Scientist: How does an antibody grip a site where greasy side chains lie among charged ones, spread across helices and a strand? The target is a bacterial DUF503 domain-containing protein.

Target sequence: MAARVGLMTVELYIGGCRSLKEKRQVLHSLMTRLRNEFNLAIAEVDHHDKHQRACLAIACVGNRTEHVNRMLDIVLERLAVETRISLIESQIELL

Starting antibody Fv: VH: EVTLKESGPALVKPTQTLTLTCTFSGFSLSTRYIGVGWIRQPPGKALEWLANIYYNDKKYYNPSLKNRLTISKDTSKNQVVLTMTNMDPVDTATYYCARLYLSIISVWGQGTMVTVSS VL: DIQMTQSPSSLSASVGDRVTITCLASEDIYGLLAWYQQKPGKAPKLLIYAASFLESGVPSRFSGSGSGTDYTLTISSLQPEDFATYYCQQKALGVLTFGGGTKVEIK

Predicted structure:
Amino acid sequence: MAARVGLMTVELYIGGCRSLKEKRQVLHSLMTRLRNEFNLAIAEVDHHDKHQRACLAIACVGNRTEHVNRMLDIVLERLAVETRISLIESQIELL
Amino acid sequence: EVTLKESGPALVKPTQTLTLTCTFSGFSLSTRYIGVGWIRQPPGKALEWLANIYYNDKKYYNPSLKNRLTISKDTSKNQVVLTMTNMDPVDTATYYCARLYLSIISVWGQGTMVTVSS
Amino acid sequence: DIQMTQSPSSLSASVGDRVTITCLASEDIYGLLAWYQQKPGKAPKLLIYAASFLESGVPSRFSGSGSGTDYTLTISSLQPEDFATYYCQQKALGVLTFGGGTKVEIK
């Protein structure tokens, strides 16, 4: 079986966030919870200087593309119900 | 106020093709992560999902029925159409359309009863 | 496909009773479970999404919990208007699956 990698990029809005320090606390909490619940790699990759915007890159590895797709779909659904953030946009690419 | 209404024939003969139209208001199918789906319920039985179509034209079908189902949308008319081929008496059910946000079925239509008999 | 086993299939209870309905998924669904209420002759209505989030306008006597494969809907004090059939639902790879339903009857 060959390794499969999926990359999801998400654009987030962080409503009511008033400083970069607050944004980093919100994102740190979110990314830590996602890493703890899922076998994935996650990083902020854009909008570092904006206190109400973030772009996250989320990578999942598995041995089947349908498993990788399923995990990334689950993470998207979890982001959709987070109370402090809003999903602006997402894209999934299978590498 | 979000509403959805199903329209189509109340009676279909076996082997015929069923065409159902969902006309909705209060939302746009161009909004990200929004979809419209079809669910049916035979009298006295459980809910059965049929198909979804999302804002980006991504379509999903119940695997046990996929060869019989086609779903399409007309965003400008606020309509979604389901076609189900080769109808059989076991397909007698109430057919619902519903608005989805990702996997969540947030609003249901009132349903339309379709009877399949000779 | 992920199978959803809902239990019990029916139950009878008195007004004021605590009622618990269970859904068991054949594999982990990561908390992405919804509950619907359907009264006779009516379309279903969303009660709870993402296992534990209460939909707007739903009475607080309804609650949801669970993780992994095991999920529950609880009605803390059953009211006459809660006489209905309840369904759980999940989604995996675009495929939606409902539980078989639980009919709640008032004694």
């Amino acid at each position: 079986m060959a390794a499969r990698v999926g990359l999801m990029t998400v654009e987030l809005y962080i409503g009511g966030c008033r400083s970069l320090k607050e944004k980093r606390q919100v994102l740190h909490s979110l990314m830590t919870r996602l890493r703890n619940e899922f076998n994935l790699a996650i990083a902020e990759v854009d909008h570092h200087d904006k206190h109400q915007r973030a772009c996250l890159a989320i990578a999942c590895v598995g041995n089947r593309t349908e498993h990788v797709n399923r995990m990334l779909d689950i993470v998207l659904e979890r982001l959709a119900v987070e109370t402090r953030i809003s999903l602006i946009e997402s894209q999934i690419e299978l590498l | 106020e979000v509403t959805l209404k199903e329209s189509g024939p109340a009676l279909v003969k076996p082997t015929q093709t069923l065409t159902l139209t969902c006309t909705f208001s209060g939302f746009s199918l161009s909004t990200r992560y929004i979809g419209v789906g079809w669910i049916r319920q035979p009298p006295g039985k459980a809910l059965e999902w049929l198909a979804n179509i999302y804002y980006n034209d991504k379509k999903y079908y119940n695997p046990s029925l996929k060869n019989r189902l086609t779903i399409s949308k007309d965003t400008s008319k606020n309509q979604v159409v389901l076609t189900m081929t080769n109808m059989d008496p076991v397909d007698t059910a109430t057919y619902y359309c519903a608005r989805l946000y990702l996997s969540i079925i947030s609003v249901w239509g009132q349903g339309t009863m379709v009877t399949v008999s000779s | 496909d992920i199978q959803m086993t809902q239990s019990p299939s029916s139950l009878s209870a008195s007004v004021g009773d605590r009622v618990t309905i269970t859904c068991l998924a054949s594999e982990d669904i990561y908390g992405l479970l919804a509950w619907y209420q359907q009264k006779p002759g009516k379309a279903p209505k969303l009660l709870i999404y993402a296992a534990s989030f209460l939909e707007s306008g739903v009475p607080s006597r309804f609650s949801g919990s669970g993780s992994g494969t095991d999920y529950t809907l609880t009605i803390s004090s059953l009211q006459p208007e809660d006489f209905a059939t309840y369904y759980c639902q999940q989604k995996a790879l675009g495929v939606l699956t409902f539980g078989g339903g639980t009919k709640v009857e008032i004694k």

Colleague: It has to cover the nonpolar surface without leaving buried charges unpaired. All the structures and outcomes here are computed predictions about the interface, not measurements. HC and LC mark the antibody's heavy and light chains, each numbered sequentially.

Scientist: How does LC E27Q change binding to the target?

Colleague: It is predicted to erode binding severely. LC Glu27, in CDR-L1, forms a salt bridge with target Arg70. Glutamine has a similar shape but no charge, and the variant has no reliable pose, so the lost attraction is a plausible cause.

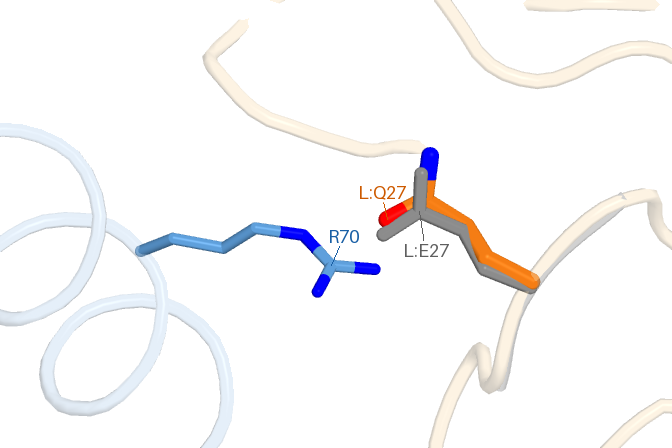
LC E27Q beside target Arg70, with the old side chain gray, the new one orange and target residues blue. Throughout, dashed lines are the polar contacts of just the one model drawn; some don't hold up in repeat predictions, and the text doesn't count them.

Scientist: Characterise the effect of LC Y30D.

Colleague: Very unfavourable: modelled binding suffers badly. LC Tyr30 rests against target Phe38, Met71 and Ile74, while its backbone hydrogen-bonds to target Arg78. Aspartate gives no dependable placement, probably because a small charged group suits that greasy patch poorly.

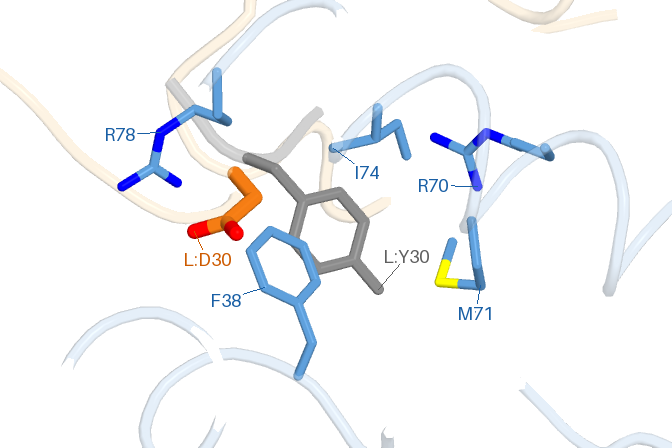
LC Y30D, laid onto the earlier pose, with target Phe38, Met71, Ile74 and Arg78.

Scientist: True or false: with HC Y33N + LC Y30L, the antibody binds less well than the running best.

Colleague: True, much less well in the prediction. HC Tyr33, in CDR-H1, normally touches target Leu87 and hydrogen-bonds to target Ser90. Both chains lose a ring at once and the resulting pose is uncertain, so this trial cannot apportion the blame.

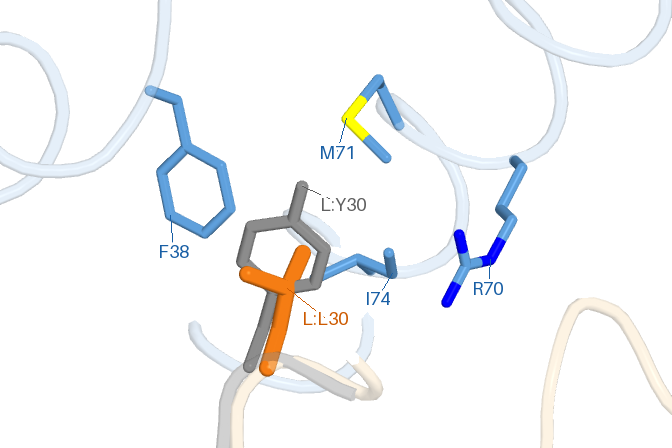
LC Y30L, laid onto the earlier pose, with target Phe38, Arg70, Met71 and Ile74.

Scientist: Rate LC Y49W + A92S as positive, negative or null for affinity.

Colleague: Strongly negative, as computed. LC Tyr49, a framework residue, leans on target Val81, and LC Ala92, in CDR-L3, grazes target Arg70. Tryptophan may be too bulky, but there is no trustworthy pose, and either mutation could be responsible.

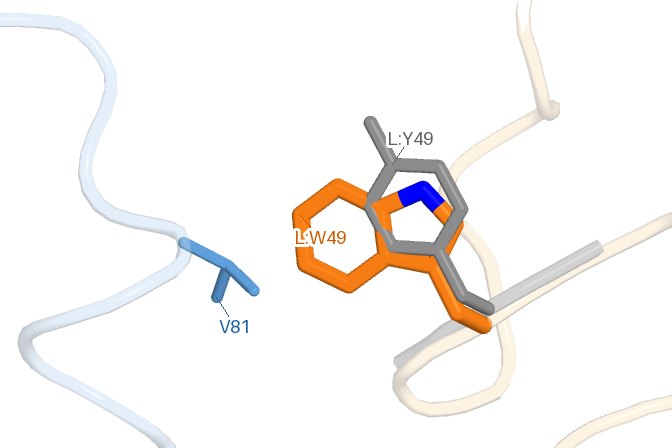
LC Y49W, laid onto the earlier pose, beside target Val81.

Scientist: What does HC Y33G do to binding?

Colleague: It sharply erodes predicted binding, leaving no convincing pose. Glycine removes the side chain that meets target Leu87 and Ser90 on the strand, and it may also loosen the loop.

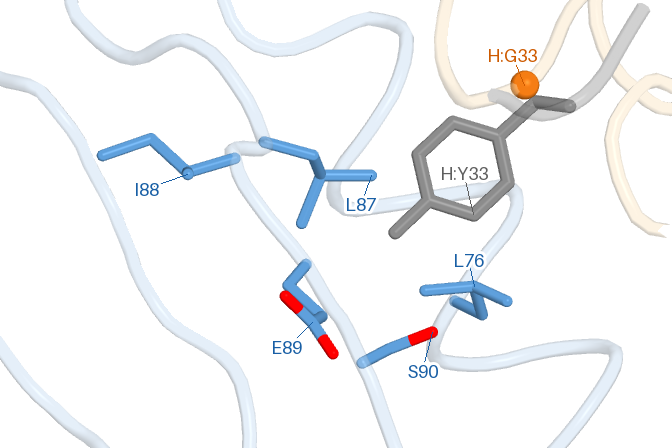
HC Y33G with target Leu76 and Leu87 through Ser90.

Scientist: How would you characterise HC S103M?

Colleague: Unfavourable: expected binding falls steeply. HC Ser103, in CDR-H3, hydrogen-bonds to target Glu77 through both backbone and hydroxyl. Methionine is longer and has no hydroxyl, which may be why this variant cannot be placed reliably.

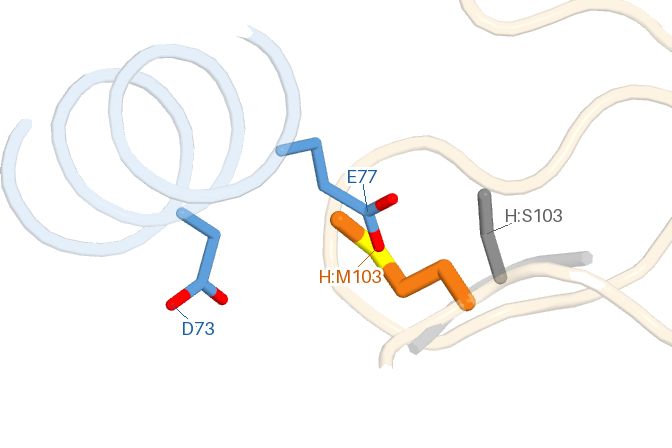
HC S103M, laid onto the earlier pose, with target Asp73 and Glu77.

Scientist: True or false: LC A92D leaves binding weaker than in the running best, which is still the starting design.

Colleague: False; it is predicted to bind better. Where alanine only brushes target Arg70, aspartate forms a salt bridge, apparently turning mere proximity into useful attraction. LC A92D is carried forward.

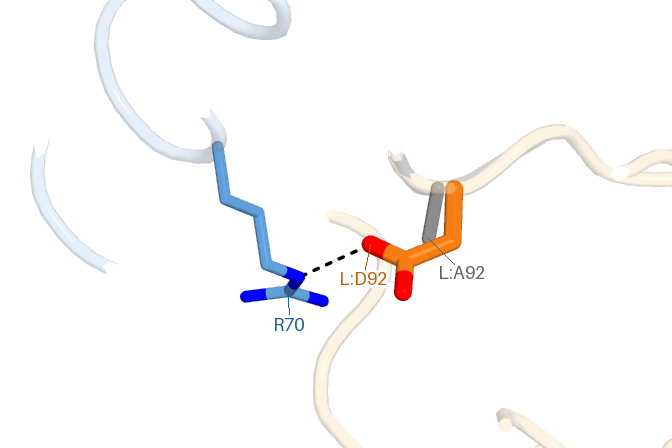
LC A92D beside target Arg70.

Scientist: How do you rate LC D92Q + L93N for affinity?

Colleague: Negative, by a wide computed margin. LC Gln92 hydrogen-bonds to target Arg70 and touches target Ile74, but the salt bridge is gone. LC Leu93 lies across target Glu66, Asn69 and Arg70, whereas asparagine reaches only the arginine. The backbone of LC Asp28 also loses its hydrogen bond to that arginine. Lost charge and lost packing could both contribute.

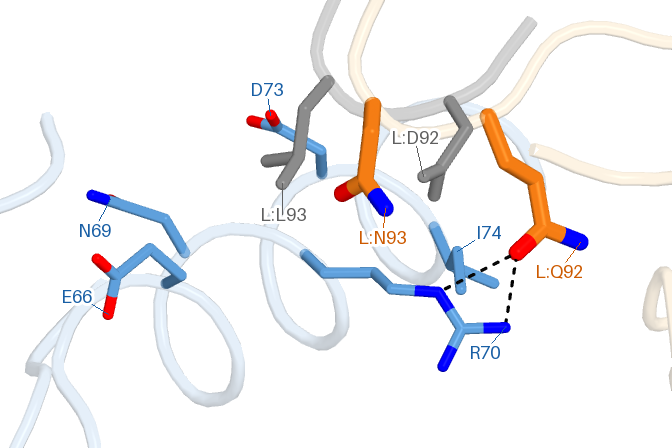
LC D92Q + L93N with target Glu66, Asn69, Arg70 and Ile74.

Scientist: Explain briefly how LC L32V + L93G changes binding.

Colleague: It erodes modelled binding. LC Leu32, in CDR-L1, spans target Ile74, Glu77 and Arg78, and the shorter valine keeps only Glu77. LC Gly93 makes no lasting contact. Leucine's reach seems useful, though the mutations are not tested separately.

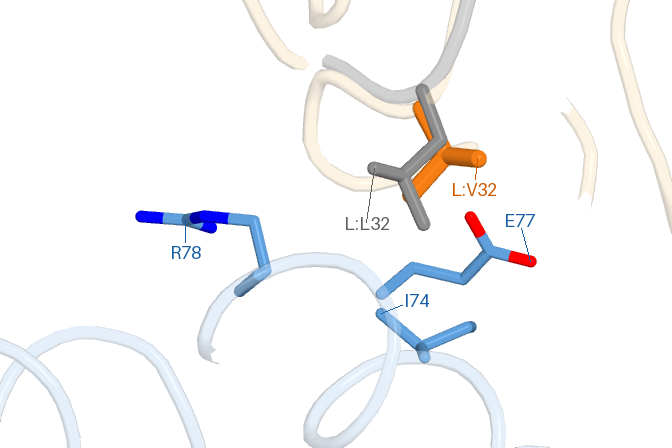
LC L32V with target Ile74, Glu77 and Arg78.

Scientist: Characterise the effect of LC F53K.

Colleague: Favourable: predicted binding improves, and the mutation joins the running best. LC Phe53, in CDR-L2, skims target Val81, and lysine skims target Val81 and Thr83. Such faint contacts do not explain the gain, although a positive charge might suit the acidic surroundings.

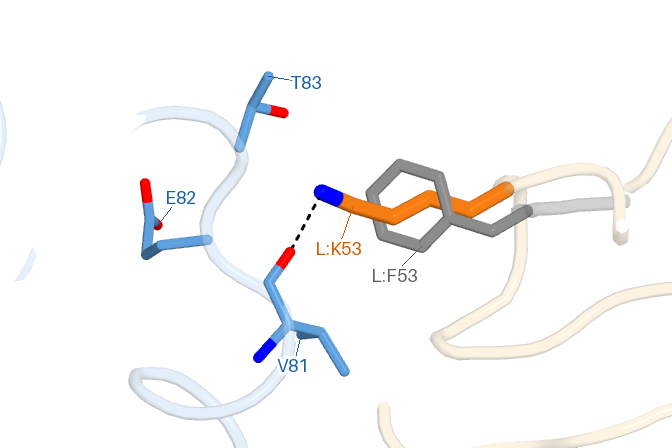
LC F53K with target Val81, Glu82 and Thr83.

Scientist: True or false: HC R32V weakens binding.

Colleague: False; it is expected to bind about as well. In the running best, HC Arg32 of CDR-H1 forms a salt bridge with target Glu89 and hydrogen-bonds to the backbone of target Ile88. Valine merely grazes Ile88, while HC Tyr33 gains contact with target Leu76, perhaps compensating. The mutation is not kept.

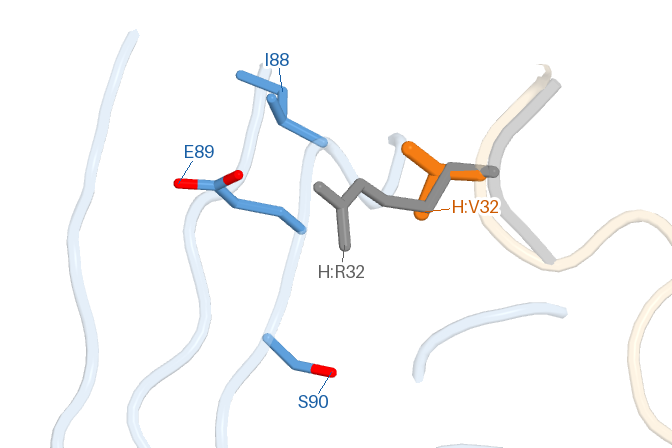
HC R32V with target Ile88, Glu89 and Ser90.

Scientist: Is HC Y33R + LC L32Y positive, negative or null for affinity?

Colleague: Heavily negative in the prediction, with no credible pose. Arginine puts a charge where HC Tyr33 meets target Leu87, Glu89 and Ser90, and tyrosine adds bulk where LC Leu32 fits against the helix. Either could disturb the fit.

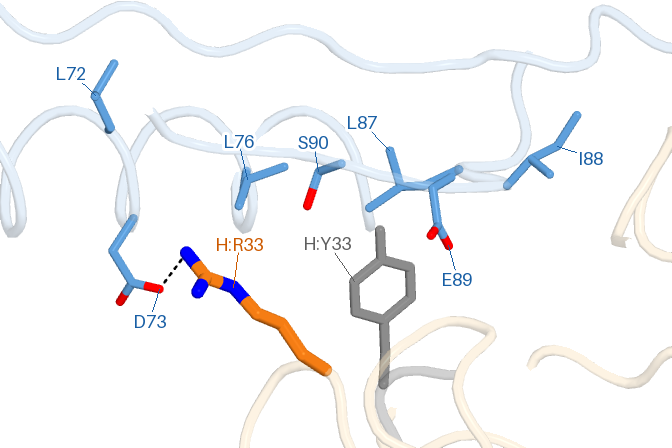
HC Y33R with target Leu72, Asp73, Leu76 and Leu87 through Ser90.

Scientist: How does LC A50Y + K53M change binding?

Colleague: It greatly erodes computed binding. LC Ala50, in CDR-L2, sits against target Val81. Tyrosine keeps that contact and adds packing and hydrogen bonds with target Glu77. However, LC Met53 has no stable partner, and LC Leu32 loses target Arg78. Crowding by the ring or removal of the charge may outweigh the new bonds.

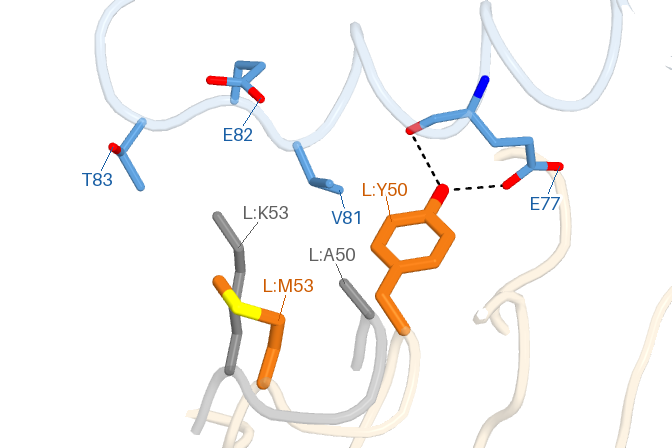
LC A50Y + K53M with target Glu77, Val81, Glu82 and Thr83.

Scientist: Characterise LC Y30L on its own.

Colleague: Unfavourable: predicted binding suffers greatly. Leucine retains target Phe38 and Ile74 and the backbone bond to target Arg78, but misses target Met71. Elsewhere, LC Leu32, Ala50 and Leu93 lose their packing with target Arg78, Val81 and Glu66, respectively. Since aspartate also fares badly here, tyrosine's large, flat ring may help seat the whole light chain.

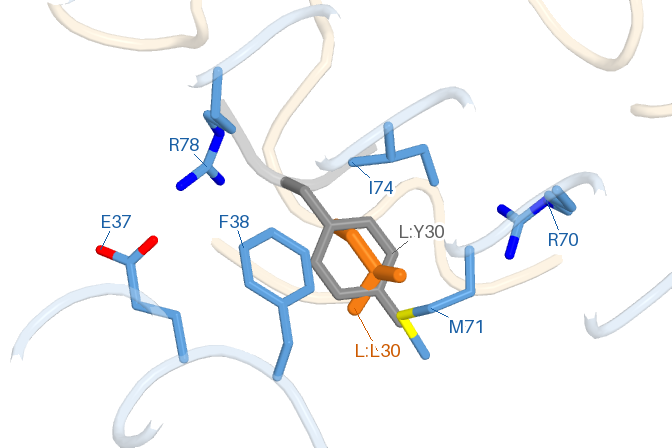
LC Y30L with target Phe38, Met71, Ile74 and Arg78.

Scientist: True or false: with HC R32N + Y33F, the antibody no longer matches the running best.

Colleague: False; it binds better in the model, and both mutations are kept. HC Asn32 gives up the salt bridge to target Glu89 but still bonds to the backbone of target Ile88. HC Phe33 loses tyrosine's hydrogen bonds to target Ser90, yet lies more broadly against target Leu76 and Leu87 through Ser90. HC Leu102 also gains target Leu76. Wider packing seems to repay the lost polar bonds, though neither mutation can take sole credit.

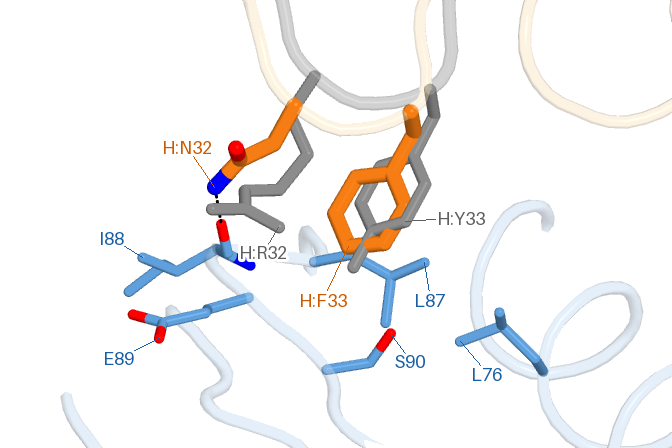
HC R32N + Y33F with target Leu76 and Leu87 through Ser90.

Scientist: Rate LC Y49F for affinity.

Colleague: Null, most likely, going by the prediction. Either ring rests on target Val81, suggesting that the hydroxyl adds little. The running best keeps tyrosine.

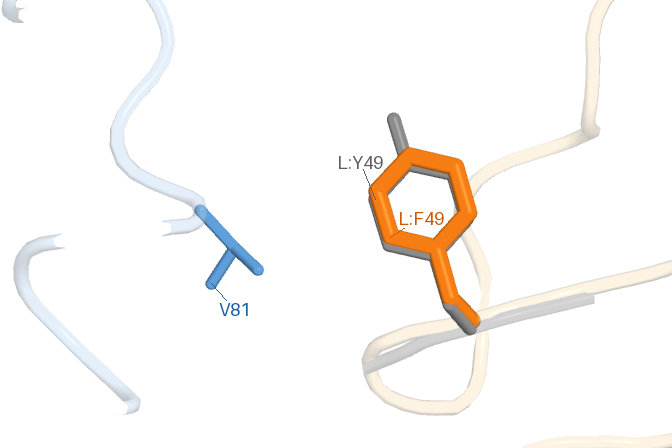
LC Y49F beside target Val81.

Scientist: Which design ranks highest overall?

Colleague: The one carrying HC R32N + Y33F and LC A92D + F53K. It is predicted to bind far better than the start, with a confidently modelled interface.

Its sequence: VH: EVTLKESGPALVKPTQTLTLTCTFSGFSLSTNFIGVGWIRQPPGKALEWLANIYYNDKKYYNPSLKNRLTISKDTSKNQVVLTMTNMDPVDTATYYCARLYLSIISVWGQGTMVTVSS VL: DIQMTQSPSSLSASVGDRVTITCLASEDIYGLLAWYQQKPGKAPKLLIYAASKLESGVPSRFSGSGSGTDYTLTISSLQPEDFATYYCQQKDLGVLTFGGGTKVEIK

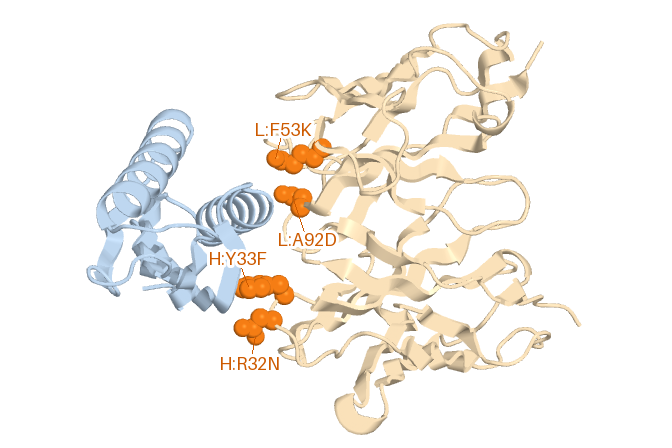
The whole final complex, with the target pale blue, the antibody pale orange and side chains that differ from the start as orange spheres.

Scientist: So what does this target want from a binder?

Colleague: The predictions favour matched charges around well-fitted packing. Target Arg70 is best served by an acid, LC Asp92. LC Glu27 matters in the starting design, although its salt bridge is absent from the final interface. Target Glu77 pairs with LC Lys91 and the small hydrogen-bond donor HC Ser103. Lysine is preferred at LC position 53, where it bonds to the backbone of target Val81 in the final model.

For packing, the predictions favour aromatic rings at LC Tyr30, on the greasy helical patch, and at HC Phe33, on the strand alongside HC Asn32. Leucines suit LC positions 32 and 93, while HC position 32 and LC position 49 tolerate some change. The models argue against giving up those rings, shortening both leucines, neutralising the acids near target Arg70 or putting methionine at HC position 103. Extra bulk at LC positions 32, 49 and 50 is also suspect, though that evidence comes only from paired mutations.